The target is Btr, a helix-turn-helix transcriptional activator from Agathobaculum sp. The site is a mostly helical surface where aromatic and aliphatic side chains lie among charged ones.

Target sequence: MSLDRVAQKVNISPNYFSAMFSQEIGQTFIEYLTGKRIAEAKRMLRQTDMRSSEIAFAVGFRDSHYFSFVFKKVAGCTPSEYRRGDKR

The starting design, an 89-residue minibinder: MIRRIKKQLDHLTERFDGSESSGEEIVAEIAAQLPPRMAALFTEIMGSILRGLAADAAMSPSGKISRETLRTALDFALDQVEEAEEAAE

Structure prediction before any mutation:
Amino acid sequence: MSLDRVAQKVNISPNYFSAMFSQEIGQTFIEYLTGKRIAEAKRMLRQTDMRSSEIAFAVGFRDSHYFSFVFKKVAGCTPSEYRRGDKR
Amino acid sequence: MIRRIKKQLDHLTERFDGSESSGEEIVAEIAAQLPPRMAALFTEIMGSILRGLAADAAMSPSGKISRETLRTALDFALDQVEEAEEAAE
Repeated sequence: MSLDRVAQKVNISPNYFSAMFSQEIGQTFIEYLTGKRIAEAKRMLRQTDMRSSEIAFAVGFRDSHYFSFVFKKVAGCTPSEYRRGDKR
Repeated sequence: MIRRIKKQLDHLTERFDGSESSGEEIVAEIAAQLPPRMAALFTEIMGSILRGLAADAAMSPSGKISRETLRTALDFALDQVEEAEEAAE
């Protein structure tokens, strides 16, 4: 799911939708979507043997380095560290 | 060397204008201070991260990458490069 596709469906500009989402939800659309993707990545790291790069693409990232950066920023540790540890 | 560069990140990012190309210029400036193998890995990691940040910024109200986000990404990439070099020893 992308911002452009949502904005197109309701016939408004992406910039207007983004501003409206931020005002109504209290976080940007990208922040909301990122949180959902990282939550799913955490489950996959614990429940499967998939490589971190494969998980990155499965949850919607186009790039594994960017995924690792975002994951660490949100979770406080790298995907590899998360899989090894009992961090929640 | 990496510790010194990390201490200079505030200065190195002072001219950042929020665009992907401005971030690429800063990445190149830092890479010039690194040995070739480290510079190549740093550039690869930052190229990947900048593409993602630029795509997300395009959907934000400002359309720009924040300076703080760039600084955090640079610090992260330098950490990754440092860890990779330590593992190779």

Nothing here has been measured: structures and outcomes alike are computed predictions.

The binder meets Btr with helices 3 and 4. Helix 3 runs past target H65, D63 and Y66 toward I30 and L3, while helix 4 covers target F69 and reaches S68 and K72. Each variant is made from the current lead and compared with it, beginning with the starting design.

The first variant changes L to W at position 53 and D to I at position 56, both in helix 3. L53 rests against target Y66, and D56 hydrogen-bonds to that tyrosine while touching target I30. The pair is predicted to destabilize the complex severely. No reliable binding pose emerges. The indole may crowd the tyrosine, and isoleucine cannot keep the hydrogen bond, but the two effects cannot be separated.

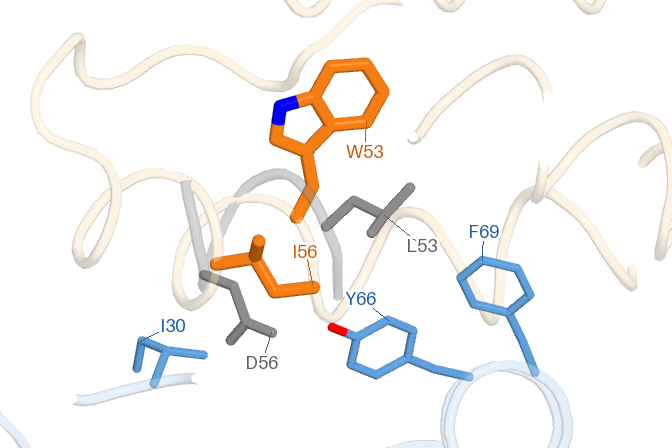
L to W at 53 and D to I at 56, overlaid on the earlier pose, with old side chains gray, new ones orange and target I30, Y66 and F69 blue. These views use one predicted model apiece and draw its polar contacts as dashes; the text counts only contacts that most of the models share.

Next come P to G at position 61, a loop residue with no consistent target contact, and T to V at position 72, which lies against target F69 from helix 4. Affinity is expected to fall sharply, and the binder cannot be placed with confidence. Valine is about the size of threonine, so a loop loosened by glycine is a plausible cause, though not an isolated one.

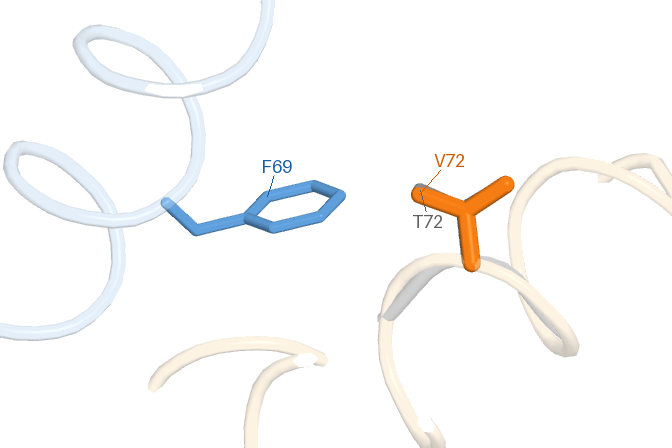
T to V at 72, overlaid on the earlier pose beside target F69.

In helix 3, S48 hydrogen-bonds to target D63 and the backbone of Y66, and touches H65. Changing S to G at position 48 is predicted to stabilize the complex, and this becomes the current lead. Glycine only grazes target D63 and Y66, but target H65 gains a hydrogen bond from binder E44 and packing from binder I49. Farther along, binder M59 loses its backbone hydrogen bond to target S18. Removing the side chain probably lets the helix settle more snugly, which may be worth more than the serine's polar contacts.

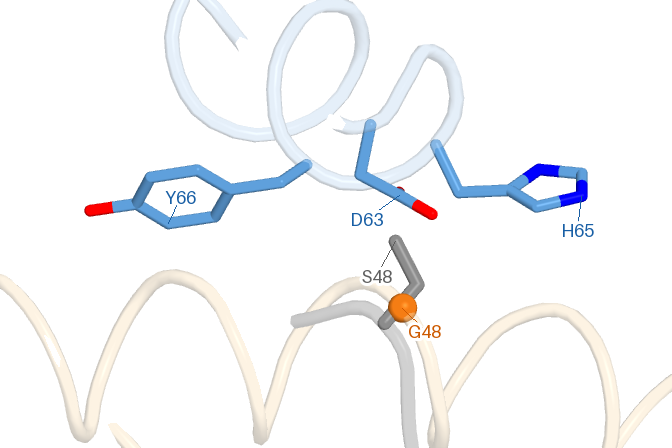
S to G at 48, with target D63, H65 and Y66.

On that background, a variant combines D to K at position 56 with D to S at position 79. D56 packs against and hydrogen-bonds to target Y66, whereas D79, in helix 4, just brushes target K72. The substitutions are expected to reduce affinity greatly. There is no dependable pose to inspect, but suspicion falls on position 56, which has more to lose.

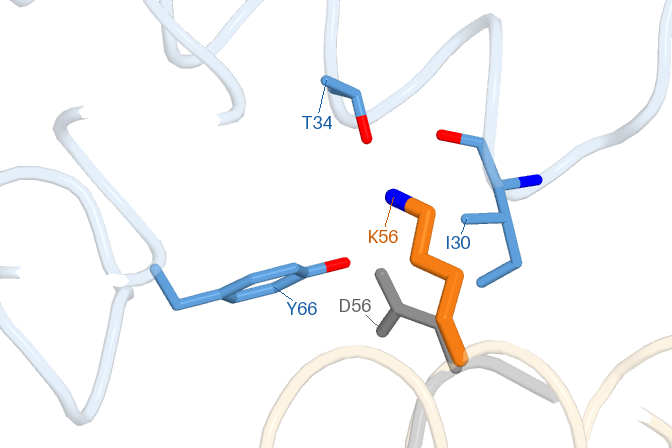
D to K at 56, overlaid on the earlier pose near target I30, T34 and Y66.

Binder I45 leans on target H65 from helix 3. With I to V at position 45, predicted affinity is essentially unchanged, and the lead keeps isoleucine. Valine still reaches the histidine, so the extra carbon appears to add little.

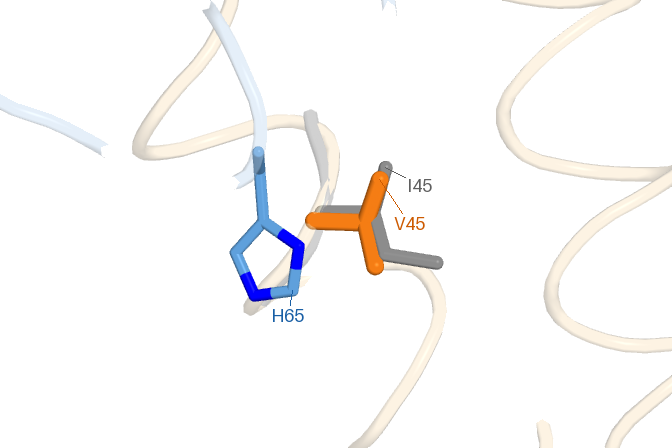
I to V at 45, beside target H65.

Another variant reverts G to S at position 48 and changes R to N at position 51, also in helix 3. The glycine has only glancing contacts, while R51 forms a salt bridge with target D63. This is predicted to destabilize the complex. Serine regains its hydrogen bond to D63, but the bond from binder E44 to target H65 goes, and N51 merely skims target R62. The reversion undoes an earlier gain, and losing the salt bridge may add to the cost.

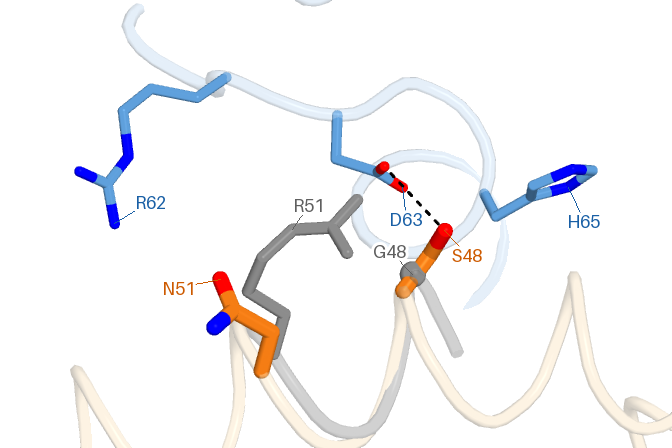
G to S at 48 and R to N at 51, with target R62, D63 and H65.

E to K at position 44 is paired with F to T at position 76. In the lead, E44 hydrogen-bonds to target H65 from helix 3, and F76 spreads across target S68, F69 and K72 from helix 4. Together they are expected to reduce affinity. Lysine hardly meets the histidine, and threonine reaches only F69. Both helices give up contact, so either substitution could be responsible.

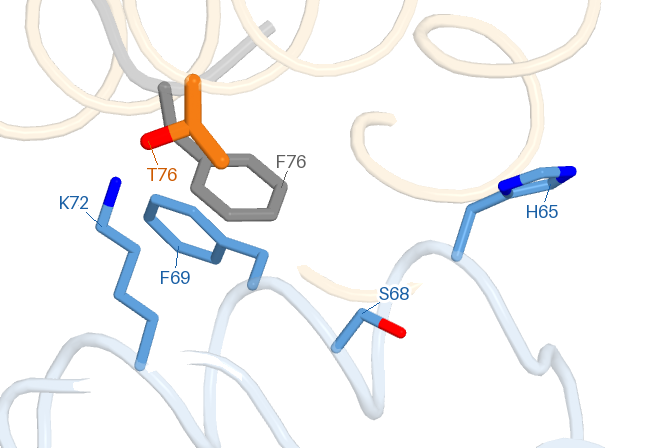
F to T at 76, with target H65, S68, F69 and K72.

The next pair is I to T at position 45 and T to R at position 72, whose original side chains touch target H65 and F69, respectively. The predicted stability of the complex holds about level, and neither is kept. Each new residue retains its partner, arginine perhaps through its aliphatic stem. The hydrogen bond from binder E44 to target H65 disappears, which suggests that it is dispensable.

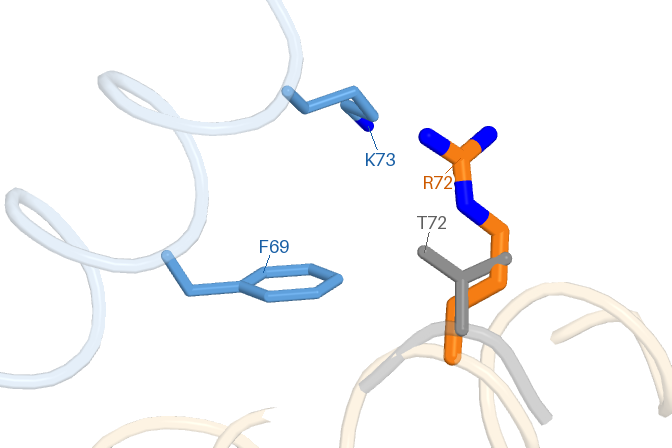
T to R at 72, with target F69 and K73.

Two neighbours in helix 3 then change together, R to K at position 51 and G to M at position 52. R51 pairs with target D63, and G52 sits just within reach of target Y66. A large loss of affinity is expected, with no trustworthy pose. Lysine keeps the charge but lacks arginine's reach and geometry, and methionine adds bulk near the tyrosine. Either might disturb the fit.

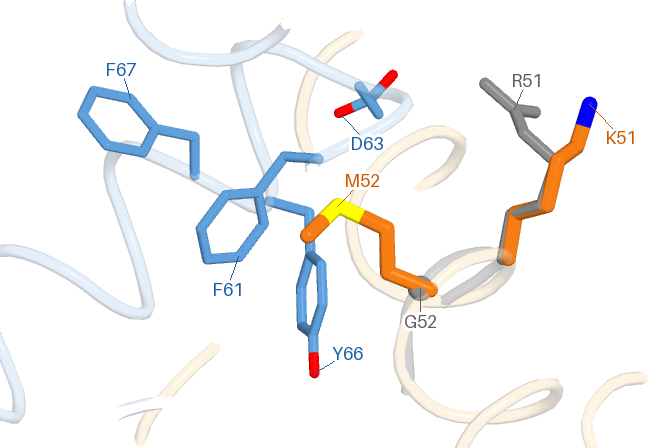
R to K at 51 and G to M at 52, overlaid on the earlier pose with target F61, D63, Y66 and F67.

G to M at position 52 also appears with F to D at position 76, replacing the glycine near target Y66 and the ring that covers target S68, F69 and K72. This combination is predicted to destabilize the complex strongly, and the binder's placement is uncertain. A carboxylate is probably a poor partner for the face of F69, although the methionine may share the blame.

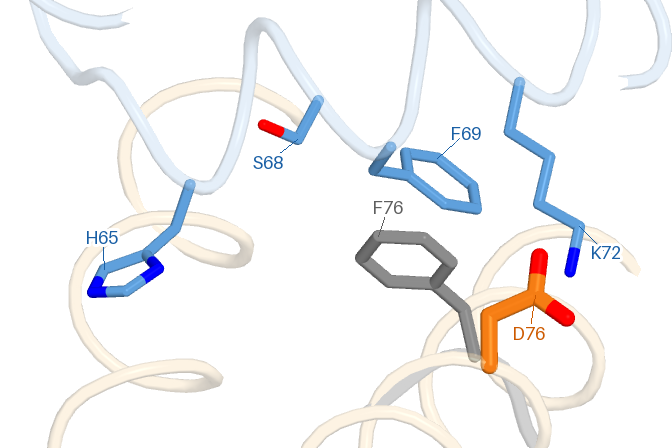
F to D at 76, overlaid on the earlier pose with target H65, S68, F69 and K72.

A single substitution, E to F at position 44, replaces the glutamate that hydrogen-bonds to target H65. It is expected to reduce affinity drastically. No convincing pose remains, and the contacts do not explain why, since another variant loses that bond without a net penalty. A large hydrophobic ring may simply be ill suited here.

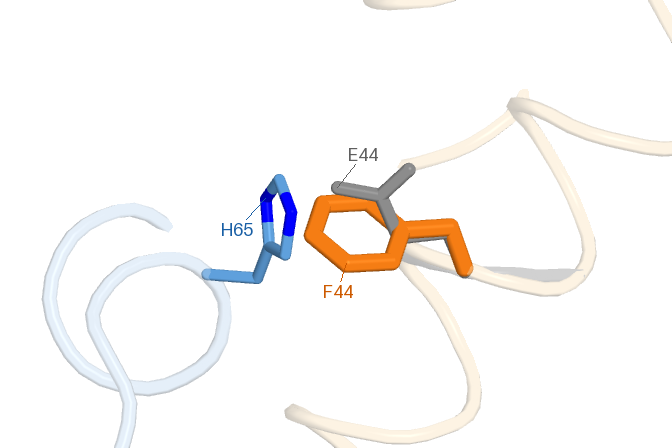
E to F at 44, overlaid on the earlier pose beside target H65.

In helix 4, T to D at position 69 comes with T to L at position 72. Binder T69 lightly touches target F69 and K73, and binder T72 rests on target F69. The pair is expected to enhance affinity, and both join G48 in the current lead. The aspartate forms a salt bridge with target K73, while leucine lies against the phenylalanine. Matching a lysine with an acid and an aromatic ring with a hydrocarbon makes chemical sense, but neither substitution can take the credit alone.

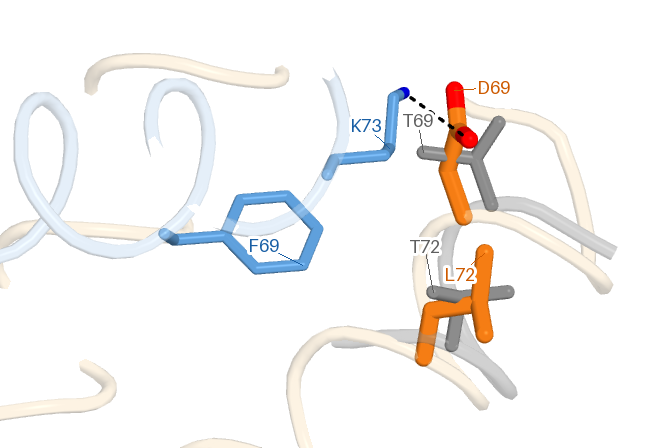
T to D at 69 and T to L at 72, with target F69 and K73.

In this lead, D56 contacts target I30 and Y66 and hydrogen-bonds to the tyrosine. Changing D to W at position 56 is predicted to destabilize the complex greatly. Tryptophan lies against target I30 and E31 but leaves Y66, and binder M59 loses target L3. All the variants that replace this aspartate fare badly, consistent with a need for a small hydrogen-bond acceptor beside the tyrosine.

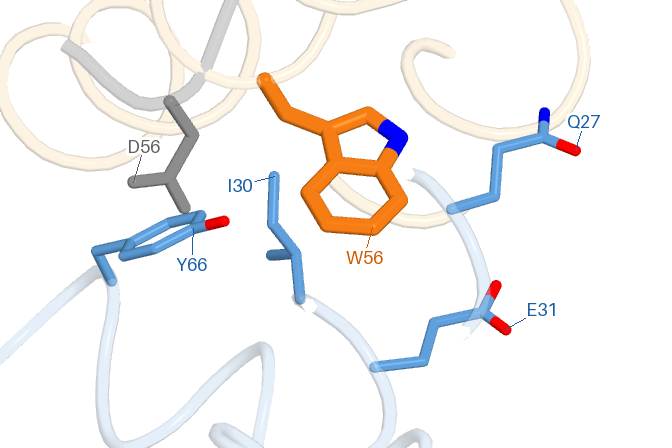
D to W at 56, with target Q27, I30, E31 and Y66.

G to M at position 52 is now combined with D to E at position 79, where the original residues barely reach target Y66 and K72, respectively. The expected result is reduced affinity. Locally both look productive: methionine packs against target D63 and Y66, and glutamate forms a salt bridge with K72. However, binder D56 loses its packing against Y66, and binder M59 lets go of target S2 and I30. The new contacts may come at the price of unseating the end of helix 3.

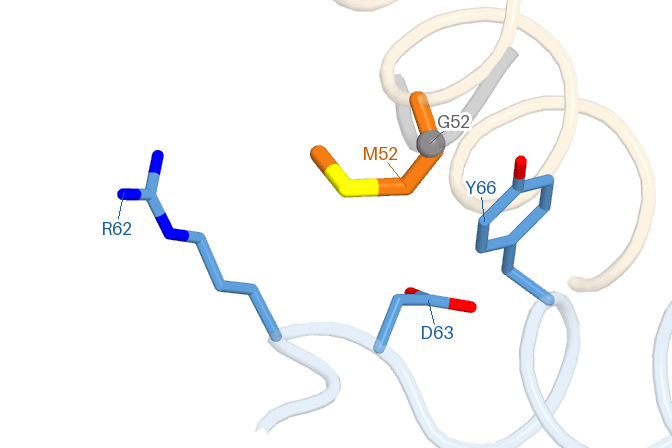
G to M at 52, with target R62, D63 and Y66.

The same glycine, at the fringe of target Y66, is changed alone by G to E at position 52. Little difference in affinity is predicted, so glycine stays. Glutamate lies against target R62 and Y66, and binder M59 picks up target D4. Meanwhile D56 loses packing against target I30 and Y66, and M59 also leaves I30. Gains and losses seem to cancel, so a long side chain here is not necessarily harmful.

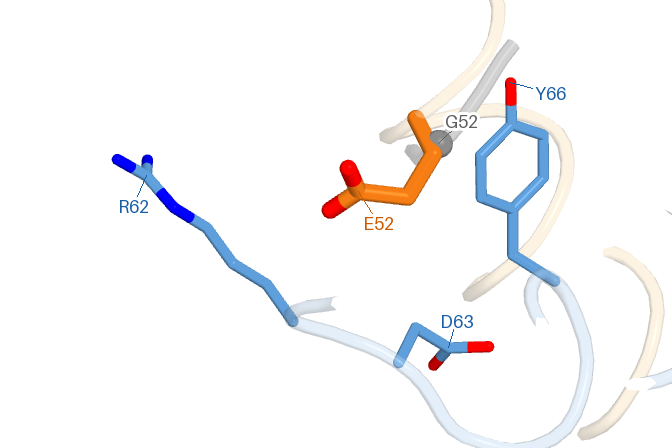
G to E at 52, with target R62, D63 and Y66.

F to L at position 76 puts an aliphatic side chain in place of the ring spanning target S68, F69 and K72. It is predicted to destabilize the complex. Leucine holds only F69. Binder L53 and D69 gain packing against target F69, and binder L72 against target K73, but these apparently fail to compensate. The position seems to need the breadth of the ring as well as its hydrophobicity.

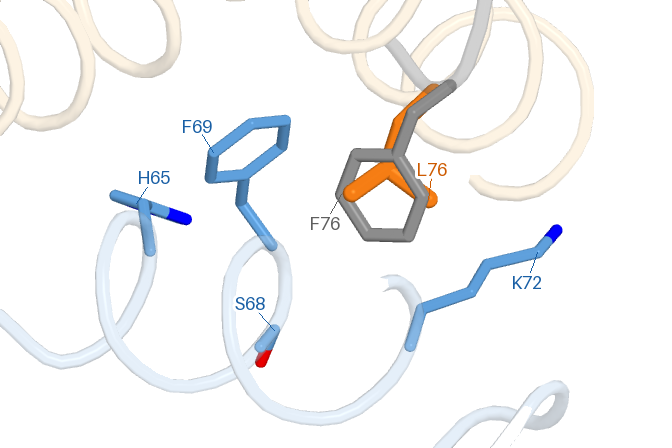
F to L at 76, with target H65, S68, F69 and K72.

I to V at position 45 recurs on the present background, shortening the side chain that meets target H65. The complex is predicted to be about as stable as before, and the lead is unchanged. Valine maintains the contact, again suggesting some latitude here, while binder M59 loses target S2 at no evident cost.

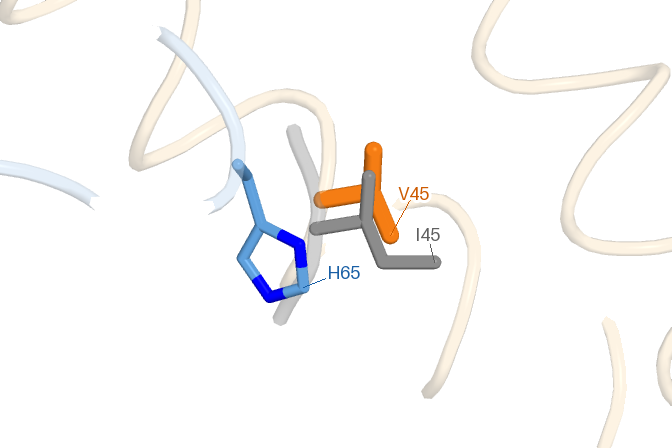
I to V at 45, shown against target H65.

Two loop residues without steady target contacts change next: S to T at position 60, just after helix 3, and E to Q at position 89, the C terminus. The variant is expected to enhance affinity and becomes the current lead. T60 just grazes target I30, and Q89 makes no lasting contact. That hardly explains the gain, which might instead reflect loop conformation or overall charge.

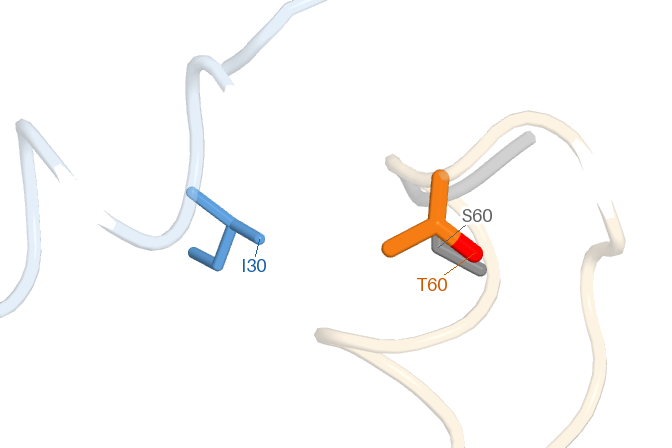
S to T at 60, near target I30.

Back in helix 3, I to H at position 45 accompanies I to F at position 49. I45 touches target H65, and I49 sits against target H65, Y66 and F69. The prediction is a strongly destabilized complex. Both new residues keep the same partners, so the contacts alone give no reason. Rigid rings may fit this aromatic cluster less well than branched side chains do.

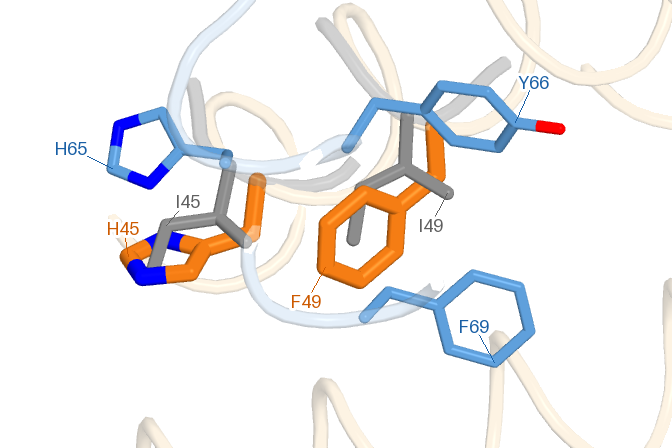
I to H at 45 and I to F at 49, with target H65, Y66 and F69.

The best design overall therefore carries S to G at position 48, S to T at 60, T to D at 69, T to L at 72 and E to Q at 89. Its interface is modelled with confidence, and the complex is predicted to be far more stable than with the starting design.

Final sequence: MIRRIKKQLDHLTERFDGSESSGEEIVAEIAAQLPPRMAALFTEIMGGILRGLAADAAMTPSGKISREDLRLALDFALDQVEEAEEAAQ

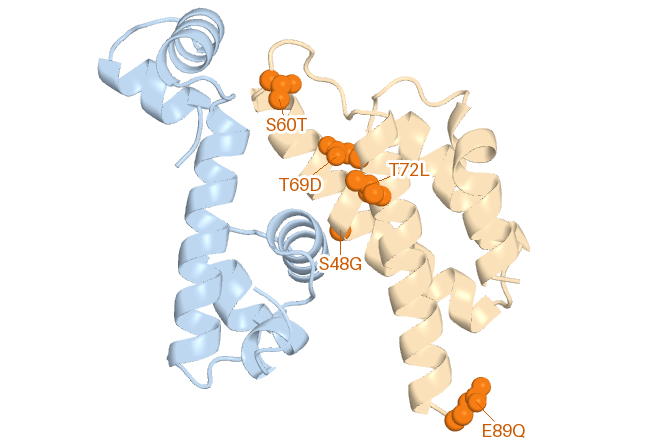
The whole final complex, with the target pale blue, the binder pale orange and side chains that differ from the start as orange spheres.

The predictions favor a binder that covers target H65, Y66 and F69 with well-fitted nonpolar side chains. Binder I49 and L53 supply these from helix 3, and L72, A73 and the broad ring of F76 from helix 4, while M59 reaches target S2, L3, F29 and I30. Around this core, the favored design has D56 hydrogen-bonded to target Y66, R51 paired with target D63, and D69 paired with target K73, although the contributions of R51 and D69 are never isolated. Glycine is preferred to serine at binder position 48. Position 45 accepts smaller branched residues, and position 52 tolerates glutamate.

The predictions argue most directly against tryptophan in place of D56, a smaller side chain in place of F76, and phenylalanine at position 44. Methionine at 52, rings at 45 and 49, and glycine at 61 also warrant caution, though they appear only in combinations. Added contacts do not by themselves raise predicted affinity, so each is best weighed against what it displaces elsewhere along the helix.